Interviewer: The target is a CxxH/CxxC protein from Bacillota, with this sequence: MDKKEKTIRIEGKDVALHPEHPVRFACMEHADTQIDEYVDEFEAAPDTYRAASIEDDKLDKRCRECGAPAEIALLREKGM

The binder is an antibody Fv, starting as: VH: QITLKESGPTLVKPTQTLTLTCTFSGFSLSVEYIEASWIRQPPGKALEWLASINHRDEKLYNPSLKSRLTVTKDTSKNQVVLTMTNMDPVDTATYYCARLIFGTMAYWGQGTLVTVSS VL: DIQMTQSPSSLSTSVGDRVTITCRASQDVNNYVAWYQQKPGKAPKLLIYDATKLQSGVASRFSGSGSGTDFTFTISSLQPEDVATYFCQQDYNNTWTFGQGTKLEIK

Predicted complex (target, then binder):
């Protein structure tokens, strides 16, 4: 069976992600703007994690708004 | 820019129920989508966490006080509300609300002193 | 649950001195430690988060280090406006506990 479930590693645990919601990053200055945009786009509040807690070297951990190093990850856990 | 302001009674009699509100202003984001906490500090003593409520409306309470605490959101007024039952003189403290960002209390209200006395 | 033991409880030193305050967690809290400054009659102000990261708008003389159970807060050169009580705080696993505080005074 071909699984379409996305997972990401957070602090040593695999976390299942909502398939329709991307992982985004924000700096502290733009956190509220990015949360607001996430809610507007997906009609759901994002779960938030420290960007450093995301154990994935392929993700671009820069603020979506300004490109500065991100402090916060925005994502949606499946089943939460 | 974001400001938090605690409001409610400053004097409460023993056994009464305390209700405090935290009003968020200075940004357009609804309180529905943020995480907030209540913290208290008796005069000259350490800070004590009371309750938190997150963006999924999930609530966490200090285990030693959880039977007395309720935290809710009033999204129409952009407020977070704390209720604490059966107040006692030992509950005299300054009560703070704070906004949490990934578990850290990044923004604090100015605090409100609540005195519990006959 | 997770206790934060802070030392010293008070400290009196001179302007320009290096100040060091330590905090020990009763179990591993990774780097989920914050440091707050509280002046009399005021709310706490966040200085350091994630053990080492400086909050925006905070002077660079403040720093933090450590991970696991042992954490250190440092003021590299004490200024008169730094007279305050300092608290460490852990936020591991959806729990929040504070150290008892360190009252800092200037001689």
């Amino acid at each position: 069976m071909d699984k379409k479930e996305k997972t990401i590693r957070i602090e040593g645990k695999d976390v299942a992600l909502h398939p329709e919601h991307p992982v985004r990053f924000a700096c502290m200055e733009h956190a509220d703007t990015q949360i607001d945009e996430y809610v507007d786009e997906f009609e759901a509040a994002p779960d938030t994690y420290r960007a450093a807690s995301i154990e994935d070297d392929k993700l671009d951990k820069r603020c979506r708004e300004c490109g500065a190093p991100a402090e916060i990850a925005l994502l949606r856990e499946k089943g939460m | 820019q974001i400001t938090l302001k605690e409001s409610g009674p400053t004097l409460v009699k023993p056994t009464q129920t305390l209700t405090l509100t935290c009003t968020f202003s200075g940004f357009s984001l609804s309180v529905e989508y943020i995480e907030a906490s209540w913290i208290r500090q008796p005069p000259g003593k350490a800070l004590e966490w009371l309750a938190s409520i997150n963006h999924r409306d999930e609530k966490l309470y200090n285990p030693s006080l959880k039977s007395r605490l309720t935290v809710t959101k009033d999204t129409s007024k952009n407020q977070v509300v704390l209720t604490m039952t059966n107040m006692d003189p030992v509950d005299t403290a300054t009560y703070y609300c704070a906004r949490l960002i990934f578990g850290t209390m990044a923004y604090w209200g100015q605090g409100t002193l609540v005195t519990v006395s006959s | 649950d997770i206790q934060m033991t802070q030392s010293p409880s008070s400290l009196s030193t001179s302007v320009g001195d290096r100040v060091t305050i330590t905090c020990r967690a009763s179990q591993d809290v990774n780097n989920y430690v914050a440091w707050y400054q509280q002046k009399p009659g005021k709310a706490p102000k966040l200085l350091i988060y994630d053990a080492t990261k400086l909050q925006s708008g905070v002077a660079s003389r403040f720093s933090g280090s450590g991970s696991g159970t042992d954490f250190t807060f440092t003021i590299s050169s004490l200024q008169p406006e730094d007279v305050a009580t300092y608290f460490c705080q852990q936020d591991y696993n959806n729990t929040w506990t504070f150290g008892q505080g360190t009252k800092l005074e200037i001689k």

What is the site like?

Designer: It spans helix, strand and loop, mixing charged and hydrophobic side chains. Every structure and binding effect here is computed, not measured. HC and LC mark the binder's heavy and light chains, each numbered sequentially rather than by an antibody scheme.

Interviewer: In the first round, is binding worse or better with HC Arg56Trp?

Designer: Worse, by prediction. This puts a bulky aromatic in place of a positive charge in CDR-H2. Neither the start nor the variant can be placed reliably on the target, so contacts cannot say why. Arginine stays.

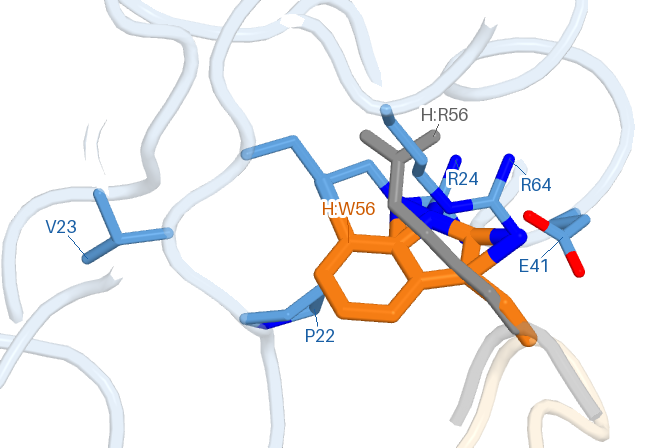
HC Arg56Trp, with the old binder laid onto the new pose, showing the old side chain in gray, the new in orange, and target Pro22, Val23, Arg24, Glu41 and Arg64 in blue. Here and below, any dashes link polar atoms that lie close in one sampled model; the text follows the consensus of the predictions, so the two can differ.

Interviewer: Would LC Tyr32Lys bind more weakly than the start, or more strongly?

Designer: More weakly, the prediction says. CDR-L1 trades an aromatic ring for a flexible, charged chain. The binding geometry is still too uncertain to offer an explanation, and the start remains the best design so far.

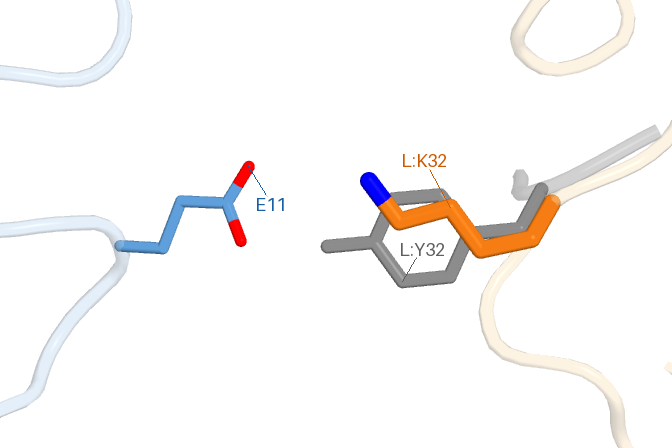
LC Tyr32Lys with target Glu11, the old binder laid onto the new pose.

Interviewer: Does HC Leu29Pro hurt binding?

Designer: No, it is predicted to help greatly, and it is carried forward. The binder now has a well-defined pose, with this CDR-H1 proline resting against Asp32, Ile35 and Asp36 on the target's helix. Proline restricts the backbone, so it may hold the loop in a shape that fits there.

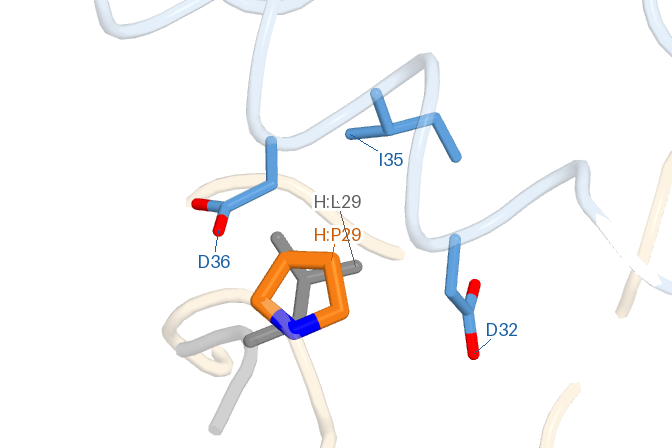
HC Leu29Pro with target Asp32, Ile35 and Asp36.

Interviewer: Is binding worse or better with HC Arg99His?

Designer: Far worse in the prediction, so arginine stays. From CDR-H3 it forms a salt bridge with target Asp32, and with histidine the pose becomes uncertain again. Histidine is shorter and mostly neutral, so it probably cannot supply that anchor.

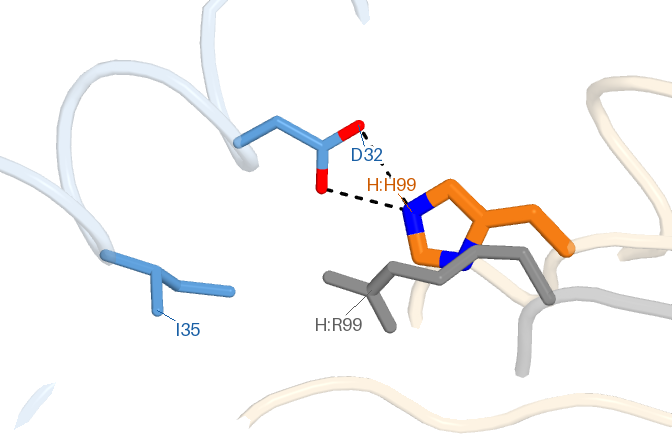
HC Arg99His with target Asp32 and Ile35.

Interviewer: Would LC Ser56Asn be weaker than the best design so far, or stronger?

Designer: Probably neither; they are modelled as roughly equal. Serine in CDR-L2 only grazes target Glu29, while asparagine hydrogen-bonds to it. That bond may merely replace one with water. Serine is kept.

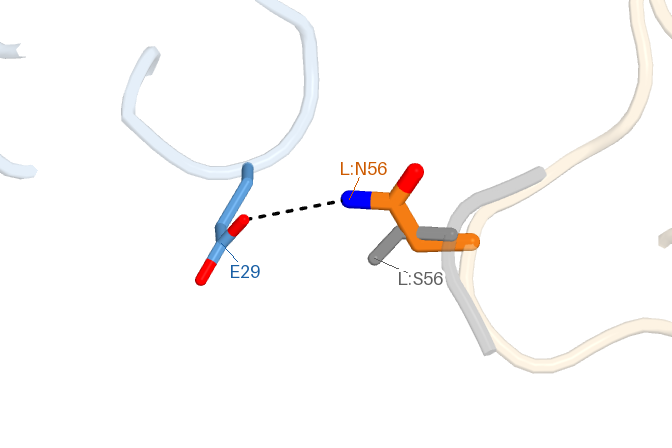
LC Ser56Asn with target Glu29.

Interviewer: Does HC Pro29Gly hurt?

Designer: Yes, predicted binding falls sharply, and proline stays. Its packing on the helix gives way to a backbone hydrogen bond with target Asp36, which HC Phe27 and Ser28 now also engage. Elsewhere, HC His55 loses its packing on target Ala45, and HC Phe102 on target Met28. The new hydrogen bonds do not make up the difference. Since leucine also fares poorly, proline's compact, rigid ring seems to be what matters.

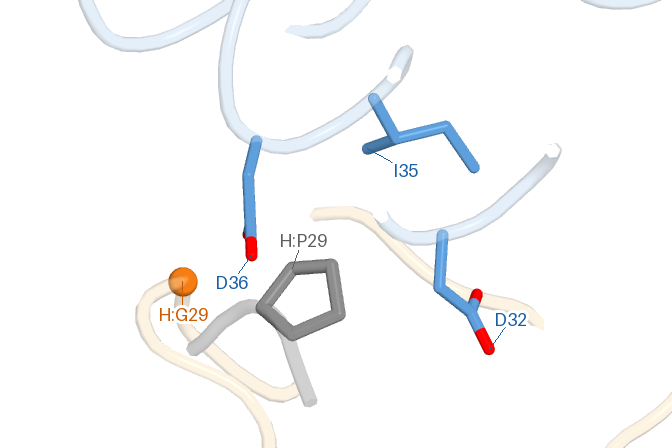
HC Pro29Gly with target Asp32, Ile35 and Asp36.

Interviewer: Is LC Gln55Lys worse or better?

Designer: Neither; computed binding is about the same. This CDR-L2 glutamine hardly reaches target Met28, and lysine makes no lasting contact, so little seems to be at stake. Glutamine remains.

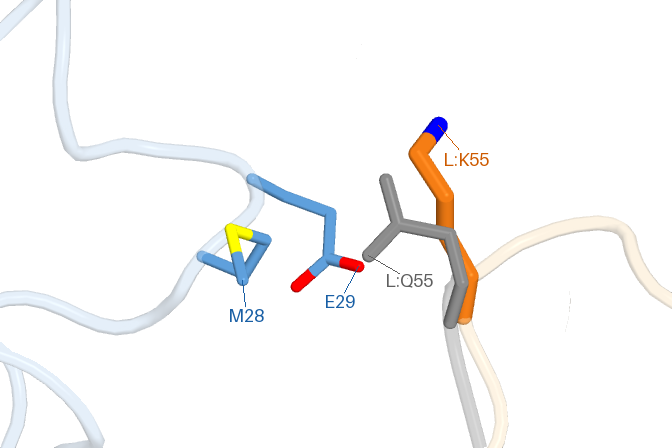
LC Gln55Lys with target Met28 and Glu29.

Interviewer: Would HC Thr104Ile weaken binding or strengthen it?

Designer: It is expected to strengthen it, and it joins the best design so far. Both side chains only brush target Arg50, so this CDR-H3 position's own contacts don't explain the gain. The effect may be indirect: HC Phe102 now packs against target Tyr49, and LC Asp50 no longer sits close to the like charge of target Glu71.

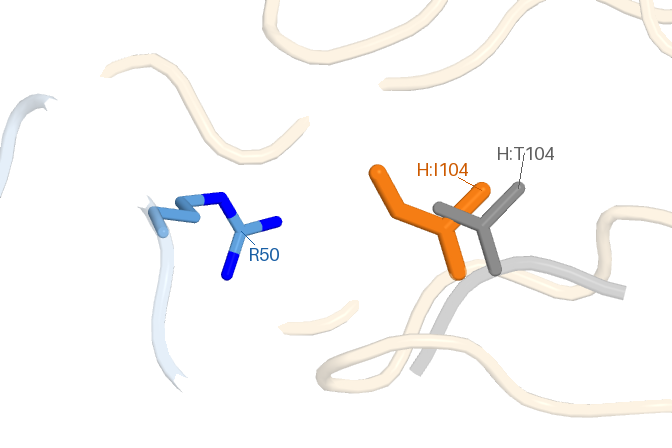
HC Thr104Ile with target Arg50.

Interviewer: Does HC Phe102Ile hurt binding?

Designer: No, it brings a large predicted gain and is kept. Like phenylalanine, isoleucine in this CDR-H3 position lies against target Thr48, Tyr49, Arg50 and Ile72, and its backbone hydrogen-bonds to that arginine. It gives up target Met28, which HC Ile104 takes over. The smaller, branched side chain may seat the loop better on the strands, even though LC Asp50 is again near target Glu71.

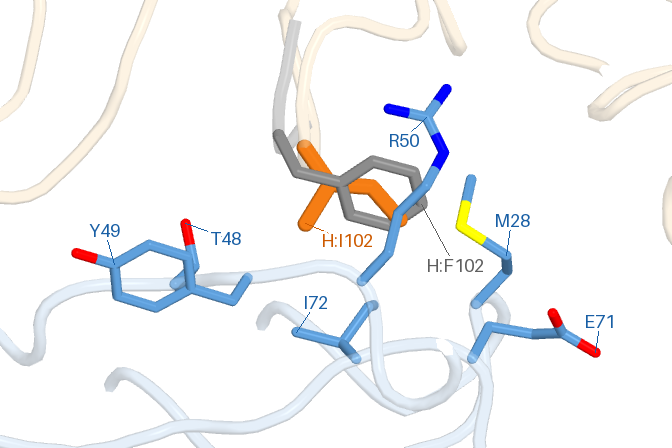
HC Phe102Ile with target Met28, Thr48, Tyr49, Arg50, Glu71 and Ile72.

Interviewer: Is binding worse or better with HC Ser28Arg?

Designer: Neither, as modelled, so serine stays. It scarcely meets target Asp32, whereas arginine reaches from CDR-H1 to pack against target Asp36 and form a salt bridge. The cost of ordering a long side chain and stripping away its water may cancel the attraction.

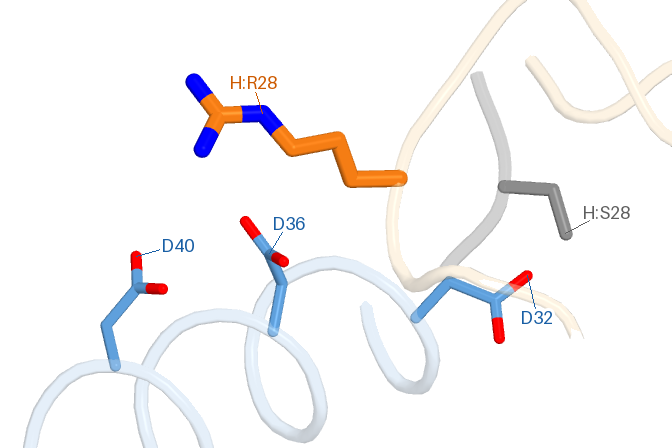
HC Ser28Arg with target Asp32, Asp36 and Asp40.

Interviewer: Would HC Ile102Asp bind more weakly or more strongly?

Designer: More weakly, by prediction. Aspartate keeps the backbone bond, adds hydrogen bonds to target Thr48 and the backbone of target Arg50, and forms a salt bridge with that arginine. But it no longer packs against target Arg50 or Ile72, although HC Ile104 picks up the former. Partly burying a charge probably costs more than these bonds repay. Isoleucine is retained.

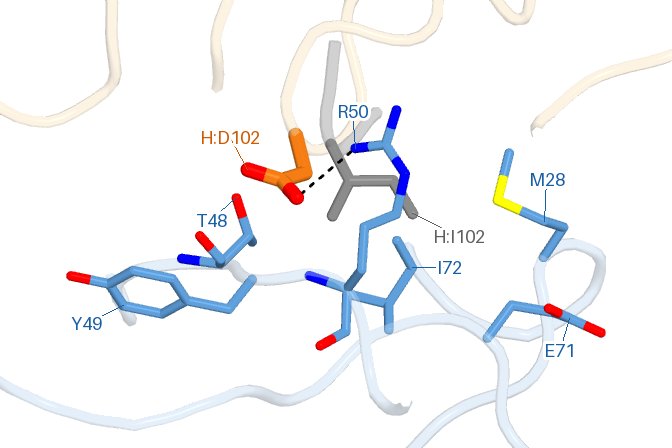
HC Ile102Asp with target Met28, Thr48, Tyr49, Arg50, Glu71 and Ile72.

Interviewer: Does HC Ser28Lys do any harm?

Designer: No, predicted binding is essentially unchanged. Serine's faint contact with target Asp32 becomes packing against target Asp36, without arginine's salt bridge. Neither positive residue offers an advantage, so serine stays.

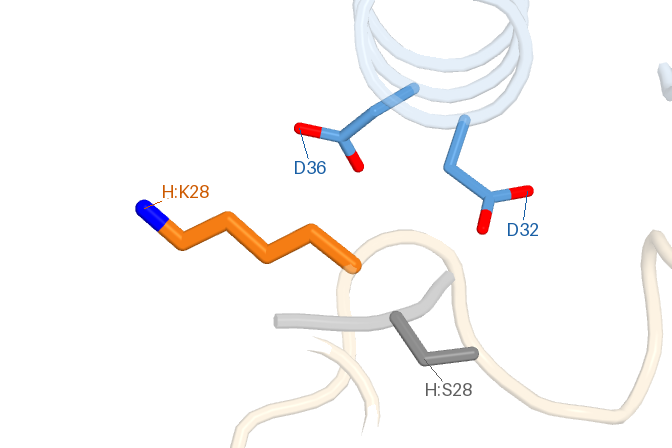
HC Ser28Lys with target Asp32 and Asp36.

Interviewer: Is HC Tyr33Trp worse or better?

Designer: Neither, in the computed ranking. Both rings in CDR-H1 cover target Val39 and Ala45, and with tryptophan HC Ile34 also meets target Ile35. Tyrosine appears large enough for this hydrophobic patch already, and it is kept.

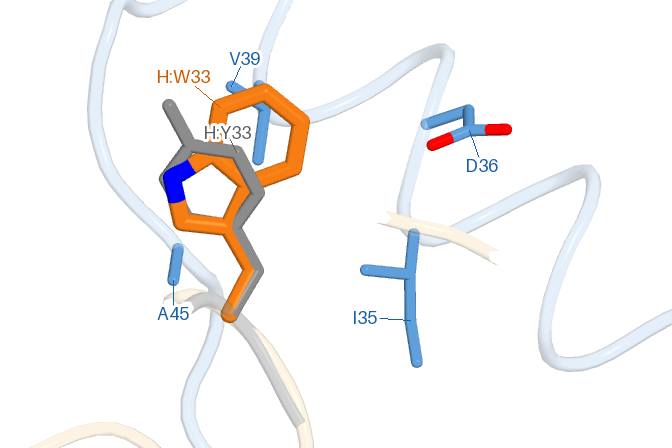
HC Tyr33Trp with target Ile35, Asp36, Val39 and Ala45.

Interviewer: Would HC Ala106Val be weaker or stronger?

Designer: The prediction is roughly equal binding. Either residue in this part of CDR-H3 only skims target Met28. With valine, HC Ile104 loses its packing on that methionine, at no evident cost. Alanine remains.

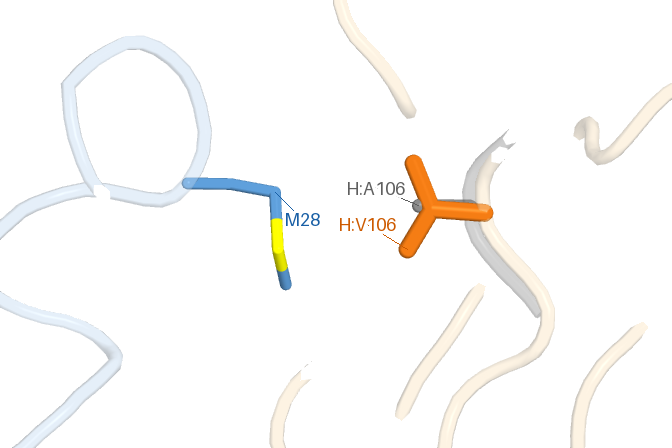
HC Ala106Val with target Met28.

Interviewer: Does LC Lys53Asn hurt?

Designer: No, modelled binding hardly moves. Lysine in CDR-L2 lies along target Glu71 and forms a salt bridge with it, while asparagine makes only glancing contact. However, LC Asp50 also ceases to crowd that glutamate, so lost attraction and relieved repulsion may balance. Lysine stays.

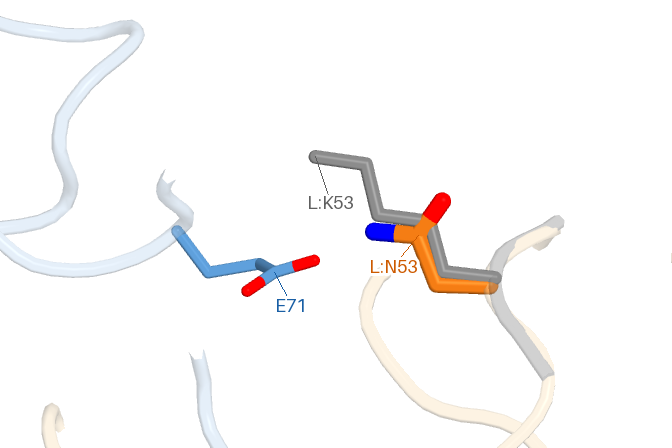
LC Lys53Asn with target Glu71.

Interviewer: Is binding worse or better with HC Arg56Lys?

Designer: Neither; it is predicted to be about the same. Lysine keeps the packing against target Met80, but loses both the salt bridge with target Asp47 and the close approach to positively charged target Arg76. Those changes may offset each other, and the replacement is not carried forward.

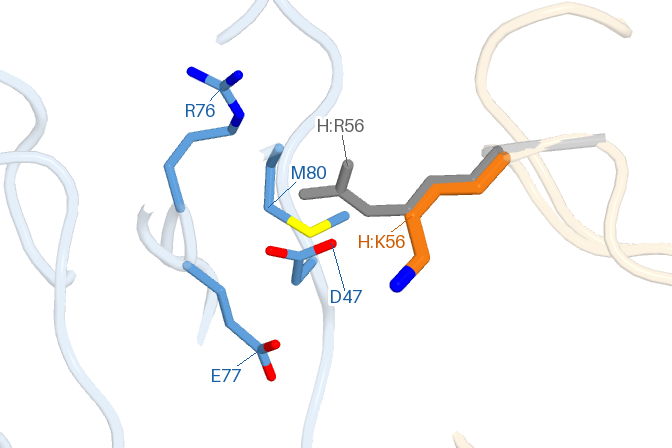
HC Arg56Lys with target Asp47, Arg76, Glu77 and Met80.

Interviewer: Which design ranks highest across the rounds?

Designer: HC Leu29Pro + Phe102Ile + Thr104Ile, which has a confidently modelled interface and is predicted to bind far better than the start. Its sequence is: VH: QITLKESGPTLVKPTQTLTLTCTFSGFSPSVEYIEASWIRQPPGKALEWLASINHRDEKLYNPSLKSRLTVTKDTSKNQVVLTMTNMDPVDTATYYCARLIIGIMAYWGQGTLVTVSS VL: DIQMTQSPSSLSTSVGDRVTITCRASQDVNNYVAWYQQKPGKAPKLLIYDATKLQSGVASRFSGSGSGTDFTFTISSLQPEDVATYFCQQDYNNTWTFGQGTKLEIK

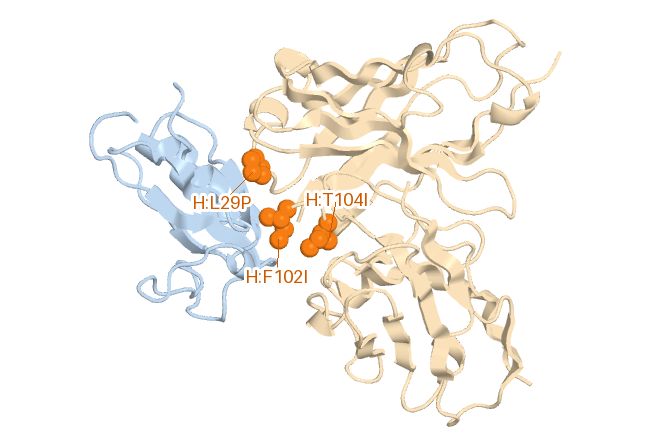
The whole final complex, with the target in pale blue, the binder in pale orange and side chains that differ from the start as orange spheres.

Interviewer: What does this target want from a binder?

Designer: At the target's helix, the predictions favor a rigid proline at HC 29 and an arginine at HC 99 to pair with target Asp32. Either tyrosine or tryptophan serves at HC 33. Against the strands and target Met28, they favor a hydrophobic CDR-H3, with isoleucine at HC 102 and 104.

In the final model, HC Ile101 also packs against target Met28, Ala31 and Ile72, HC His55 hydrogen-bonds to target Pro46 and Asp47, and LC Tyr49 covers target Met28 and Glu71. LC Asp50 and Asp91 form salt bridges with target Arg50. None of these binder positions is varied, so their importance is inferred from contacts alone. LC Tyr32 also rests on target Arg50, and HC 56 accepts arginine or lysine.

The predictions argue against leucine or glycine at HC 29, histidine at HC 99, and phenylalanine or aspartate at HC 102. Tryptophan at HC 56 and lysine at LC 32 also fare worse, though they are assessed only in the starting design. Extra polar contacts at HC 28 or LC 56 bring no clear predicted benefit, so loop shape and well-fitted hydrophobic packing appear to matter more than adding bonds.